# A minibinder at the strand edge of a CarD-like domain

The starting design was a 74-residue minibinder that laid its first strand alongside a strand of its target, a CarD-like/TRCF RNAP-interacting domain-containing protein from a Myxococcales bacterium. All structures and outcomes described here were predicted, and none came from a binding experiment.

Target sequence: MSNDGYEIGSHWEHDAVGPGEIIGVETREMMGKEMAMLRFKAEGGEEVLILSERAAEQLSPLLVLDEAGGQRLLAALDVRVPSHALDNWAERSADCRIYAARRDESNQPVHYAPEDHVALVRELAALKRERPDSYGFLEKSTAKIARDRLIQILARSLKRSQESLAAEIDERMGTVR

Starting design: PPLPGMSKQEAAFYYFEIFVDEDEDGNEKLVFKPKYRYIYGEDGEEYTPEELVDLLKKENPDEEIYLYLDEDED

Modelled complex:
């Protein structure tokens, strides 16, 4: 079980760099010992080495909701964002940076539930519509990241193409481009 | 912080993410980015990320090992 899934080509969620693919297996001599390592390429472009014997601590299965879970997430995009939730958006800029980086100000990993991606997609779409002066480059970039993360979860749970899901999310949100 | 029973080799990998990067010539270099701001040994002695990377460099002289601190944050 533990080594069955850590093959080259397999896809995982890494606790620091997010979803990605194992692209290599190698051995390095370090500190007088041979250490087996996995080479992991994140979808965000980062490449990391993971000690093979500790892979279960850093890699988890890609989140796969059942179809009902995926449909609930998709339906949650229709939940209205109350106008007062947008009133102090400037105080939330750090939230966008942390979300994008998956790390807090102390460089510790921050994990997000699928519902967090949905909430950000909704909130940023509402912000763009109702508070356009607060919708800058950071918000646009974060909206794309949140949308892409949500699409990957939905594609797996609903067994739909990413292109089809992108179109549906954009339609439901009106202007997430 | 170190876990009980962990060797120094394991502790070094526990305290850093190991990013793979390239120098301008295309050669691989390993960039060690600390996971924790504060690091303590088994005896409770505090270590800095710099001290642990120096230990890694000393014990791995053939590896191109660099410490990354968050230089784009002030």
């Amino acid at each position: 079980m533990s080594n069955d899934g850590y093959e080259i080509g397999s896809h995982w969620e890494h606790d620091a760099v997010g979803p990605g693919e194992i692209i290599g297996v190698e051995t390095r001599e370090m500190m007088g010992k041979e250490m087996a390592m996995l080479r992991f390429k994140a979808e965000g472009g980062e490449e990391v080495l993971i000690l093979s014997e500790r892979a279960a601590e850093q890699l988890s299965p890609l989140l796969v909701l059942d179809e009902a879970g995926g449909q609930r997430l998709l339906a949650a995009l229709d939940v209205r964002v109350p106008s007062h939730a947008l009133d102090n958006w400037a105080e939330r800029s750090a939230d966008c940076r942390i979300y994008a980086a998956r790390r807090d100000e102390s460089n510790q990993p921050v994990h997000y539930a699928p519902e967090d991606h949905v909430a950000l997609v909704r909130e940023l779409a509402a912000l763009k519509r109702e508070r356009p002066d607060s919708y800058g480059f950071l918000e646009k970039s974060t909206a794309k990241i949140a949308r892409d993360r949500l699409i990957q979860i939905l594609a797996r749970s609903l067994k739909r193409s990413q292109e089809s899901l992108a179109a549906e999310i954009d339609e439901r949100m009106g202007t997430v481009r | 912080p170190p876990l009980p029973g962990m060797s120094k080799q394991e502790a070094a990998f526990y305290y850093f993410e190991i990013f793979v990067d390239e120098d301008e010539d295309g050669n691989e270099k390993l960039v060690f980015k600390p996971k924790y701001r504060y690091i303590y040994g088994e005896d409770g002695e505090e270590y800095t990320p710099e001290e642990l990377v120096d230990l890694l460099k000393k014990e791995n002289p053939d590896e191109e090992i660099y410490l990354y601190l968050d230089e784009d944050e002030d």

The binder's Ile18 and Val20 formed backbone hydrogen bonds with the target's Leu49 and Glu47, while Phe19, between them, rested against the target's Val17, Glu46 and Val48. The binder's Gln9, Phe13, Leu56 and Asn60 gathered around a patch of target methionines: Met30, Met31, Met35 and Met37. Its Glu28 and Glu63 formed salt bridges with the target's Arg28.

Every mutation below was made in the binder, and each mutant was compared with the incumbent, the best design up to that point.

## Isoleucine in place of Glu10, histidine of Glu59, methionine of Asn60 and lysine of Ile65

This mutant scored below the starting design. Loop residue Asn60 had touched the target's Met30 and Met31 and hydrogen-bonded to the Met31 backbone. Methionine, which lacks a polar tip, kept only the packing against Met31. The other positions lost marginal contacts. The missing hydrogen bond may have mattered, but it was not tested separately.

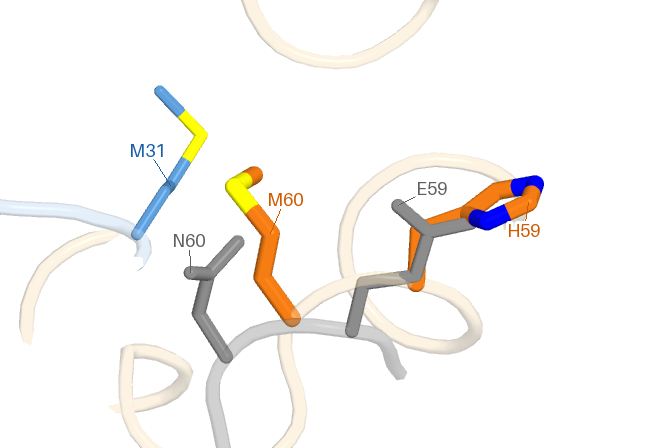
Methionine in place of Asn60 and histidine in place of Glu59 near target Met31, with old side chains gray, new ones orange and target residues blue. These views use one predicted model apiece and draw its polar contacts as dashes; the description keeps to bonds found in a majority of the models.

## Tyrosine in place of Val20 and glutamine in place of Tyr36

The pair was computed to be unfavorable. Tyr20 preserved the strand's hydrogen bond to the target's Glu47 but exchanged contact with Leu49 for Arg39, and the binder's Glu28 lost its salt bridge to that arginine. The bulky ring may have disturbed this ion pair, although the loop mutation shared in the result. There, Gln36 gained a hydrogen bond to the backbone of the target's Asn107.

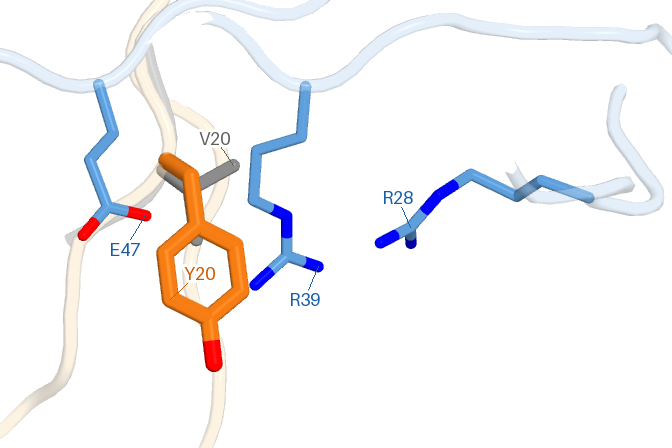
Tyrosine in place of Val20, with target Arg28, Arg39 and Glu47.

## Asparagine in place of Gly5

The mutant scored about level with the incumbent, which was retained. Neither residue at this loop position engaged the target consistently.

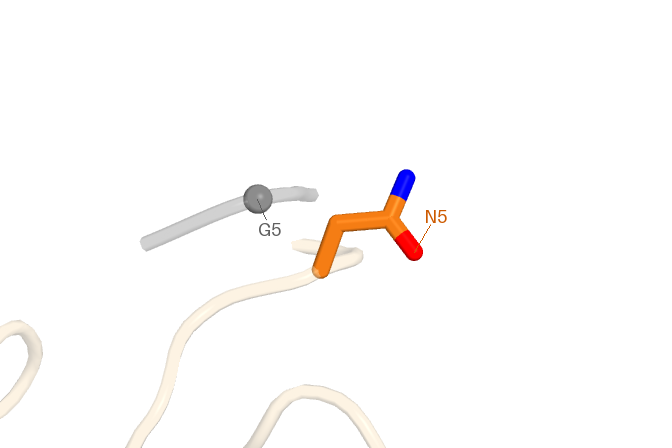
Asparagine in place of Gly5, with no target residue nearby.

## Arginine in place of Phe13, lysine of Tyr14, histidine of Phe19 and methionine of Glu59

By the model, this mutant was far less likely to bind, and it could not be placed reliably on the target. Phe13, in the first helix, had lain among the target's Met30, Met35 and Met37, with Tyr14 against the target's Arg54. Replacing both, along with strand residue Phe19, by charged or more polar residues probably removed much of the hydrophobic interface. No single mutation could be blamed.

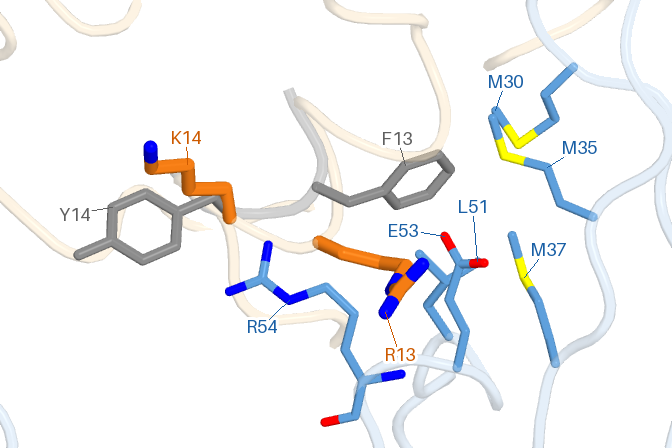
Arginine in place of Phe13 and lysine in place of Tyr14, overlaid on the earlier complex near target Met30, Met35, Met37 and Arg54.

## Leucine in place of Lys8 and tryptophan in place of Glu17

This mutant scored above the starting design and became the incumbent. Glu17, on the first strand, had formed a salt bridge with the target's Arg103 and a hydrogen bond with Gln58, but sat near the like-charged Asp15. Tryptophan spread across the target's His14, Asp15, Ala16, Gln58 and Arg103 and hydrogen-bonded to Asp15. A broad, neutral ring with a hydrogen-bond donor plausibly suited this mixed surface. Leu8, in the first helix, made no lasting contact, and its contribution was not isolated.

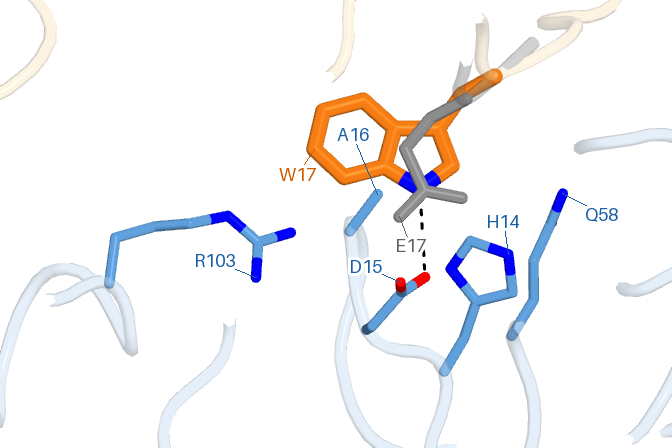
Tryptophan in place of Glu17, with target His14, Asp15, Ala16, Gln58 and Arg103.

## Leucine in place of Trp17

The mutation was computed to be strongly unfavorable. Leucine reached only the target's Ala16 and could not hydrogen-bond to Asp15. Hydrophobicity alone therefore seemed insufficient at this site.

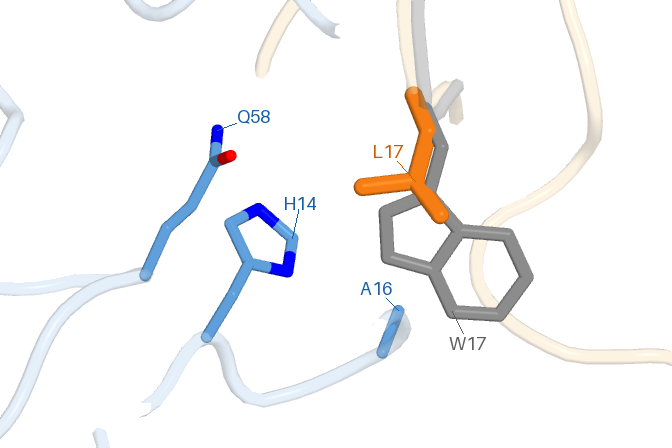
Leucine in place of Trp17, with target His14, Ala16 and Gln58.

## Alanine in place of Glu28

With alanine here, the design was less likely to bind, by the model. From the second strand, Glu28 had paired with the target's Arg28 and Arg39. Alanine reached neither, suggesting that these neighboring positive charges favored an acidic partner.

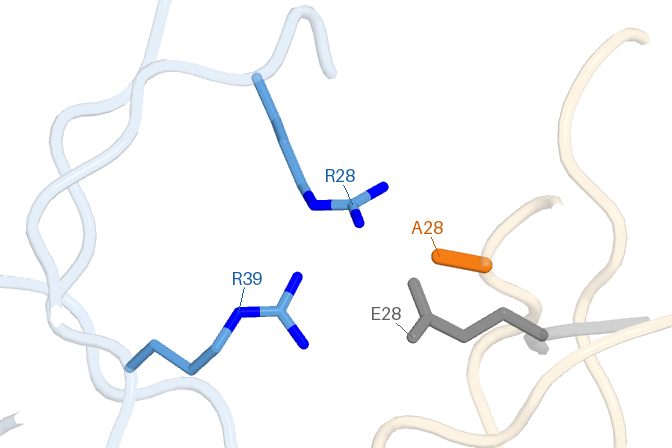
Alanine in place of Glu28, with target Arg28 and Arg39.

## Alanine in place of Lys35

This mutant fell below the incumbent. The loop residue hydrogen-bonded to the target's Asn107 through its own backbone, and alanine preserved that bond. The contacts did not explain the decline.

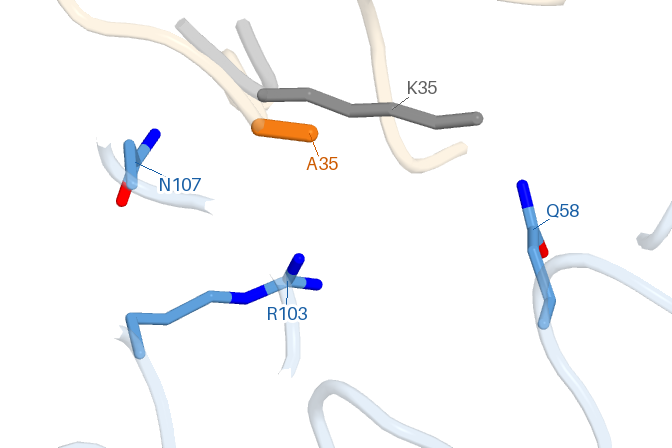
Alanine in place of Lys35, with target Gln58, Arg103 and Asn107.

## Phenylalanine in place of Leu52

The mutation was computed to be favorable and was carried forward. Neither side chain at this position in the second helix had a stable contact with the target, although the binder's Tyr14 newly touched the target's Glu57. Altered packing within the binder was a possible, unconfirmed cause.

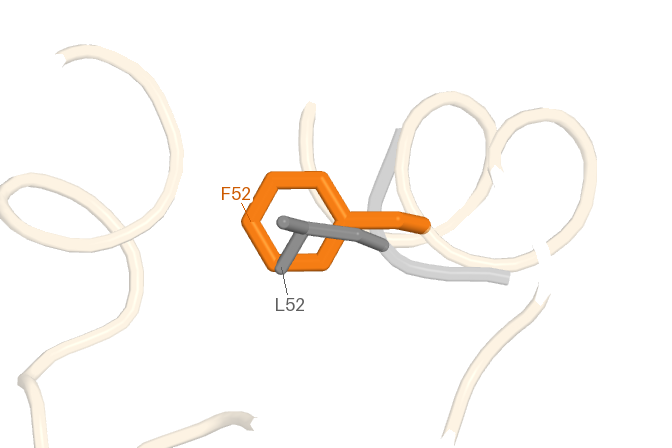
Phenylalanine in place of Leu52, with no target residue nearby.

## Leucine in place of Glu63

The leucine mutant scored below the new incumbent. In that design, loop residue Glu63 lay against the target's Met30 and Met31 and hydrogen-bonded to the Met31 backbone. Leucine only grazed Met30. Despite its methionines, this target loop apparently favored a polar partner here.

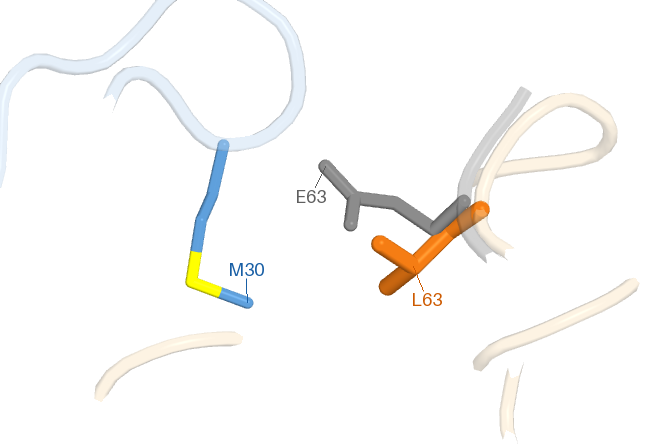
Leucine in place of Glu63, with target Met30.

## Glutamate in place of Asp74

The mutation was computed to be roughly neutral and was not kept. It preserved the charge of the binder's last residue, which had no persistent target contact in either form.

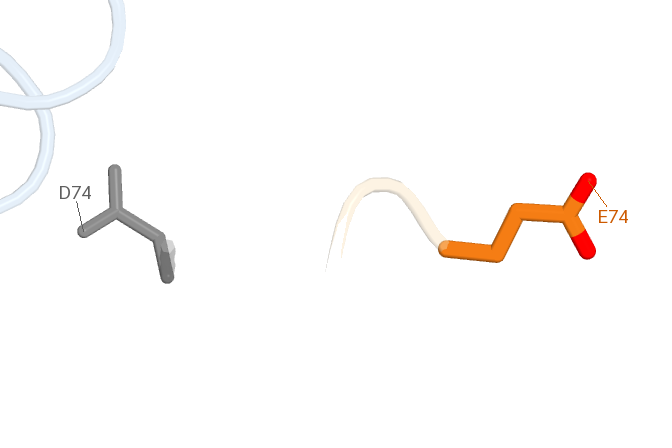
Glutamate in place of Asp74, with no target residue nearby.

## Methionine in place of Phe32 and arginine in place of Tyr36

Together, these made binding less likely, by the model. Phe32, on the second strand, had pressed against the target's Met30 and Met31, and loop residue Tyr36 against the target's Asn107. Neither flexible replacement held a contact, so the loss of either ring, or both, could have been responsible.

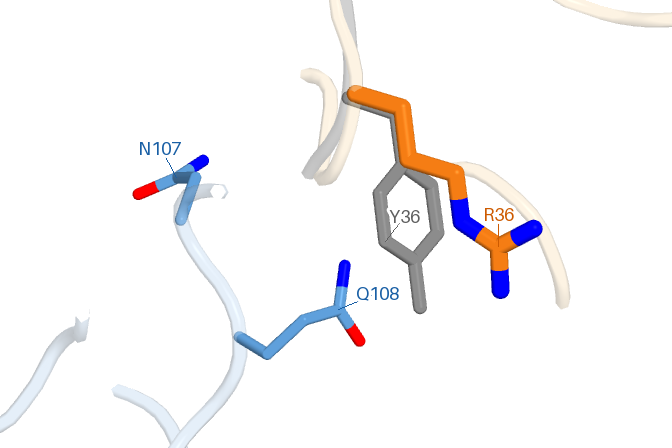
Arginine in place of Tyr36, with target Asn107 and Gln108.

## Lysine in place of Phe19

This mutant scored below the incumbent. Lysine gained a salt bridge to the target's Glu46 but gave up its Val17 and Val48, and the binder shifted. An exposed ion pair was probably a poor exchange for nonpolar packing beside the paired strands.

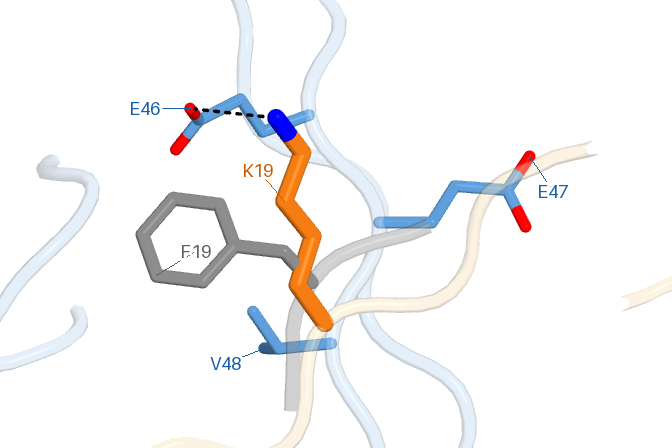
Lysine in place of Phe19, with target Glu46, Glu47 and Val48.

## Glycine in place of Trp17

Glycine scored far below tryptophan. With no side chain, the position lost its hold on the surface around the target's Asp15 and Arg103, and the binder moved. As with leucine, the result pointed to the value of the large indole ring.

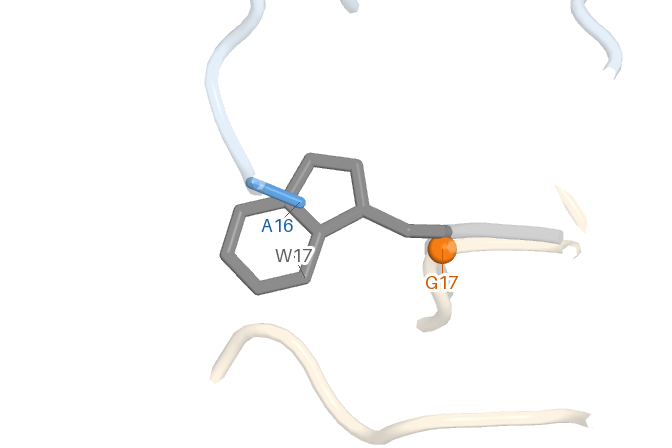
Glycine in place of Trp17, with target Ala16.

## Alanine in place of Ile39, asparagine of Asp43, aspartate of Asn60 and asparagine of Glu64

The combination was computed to be favorable and became the incumbent. Only position 60 consistently touched the target. Asn60 had by then retained just its contact with the target's Met31, whereas aspartate also reached Met30 and hydrogen-bonded to the Met31 backbone. A short hydrogen-bond acceptor may have suited this loop, but the gain belonged to the mutations as a group.

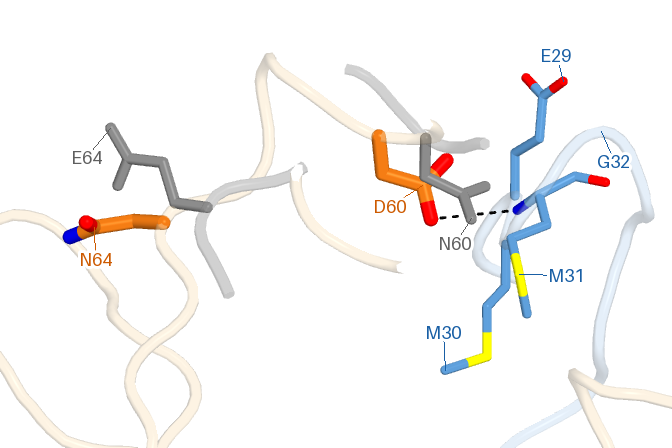
Aspartate in place of Asn60 and asparagine in place of Glu64, near target Glu29, Met30, Met31 and Gly32.

## The resulting design

The last mutant was the best overall. It carried Leu8, Trp17, Ala39, Asn43, Phe52, Asp60 and Asn64, scored far above the starting design, and had a confidently predicted interface.

Final design: PPLPGMSLQEAAFYYFWIFVDEDEDGNEKLVFKPKYRYAYGENGEEYTPEEFVDLLKKEDPDENIYLYLDEDED

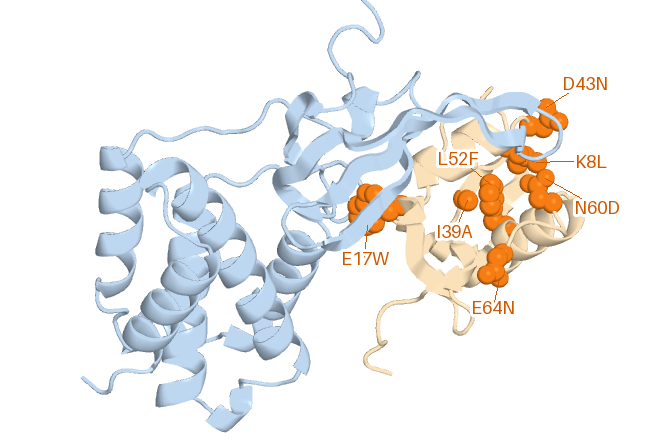
The final complex, with the target pale blue, the binder pale orange and side chains that differ from the start as orange spheres.

## What the target asked of a binder

The predictions favored a binder strand paired with the target's Glu47 and Leu49 through positions 20 and 18. The clearest side-chain preferences were tryptophan at 17, covering the target's Asp15, Ala16 and Arg103; phenylalanine at 19, against its Val17 and Val48; and an acid at 28, facing its Arg28 and Arg39.

Around the target's methionines, the favored designs combined hydrophobic residues such as Phe13 and Leu56 with polar partners at 9, 60 and 63, able to hydrogen-bond to the loop backbone or pair with the target's Arg28. Phenylalanine at 52 and lysine at 35 were also preferred, for reasons the contacts left open.

The changes to avoid, by the model, were shrinking Trp17, putting lysine at 19, and removing the acid at 28 or 63. Evidence against tyrosine at 20, methionine at 60 and replacement of the rings at 13, 14, 32 and 36 was weaker, because it came only from combined mutations.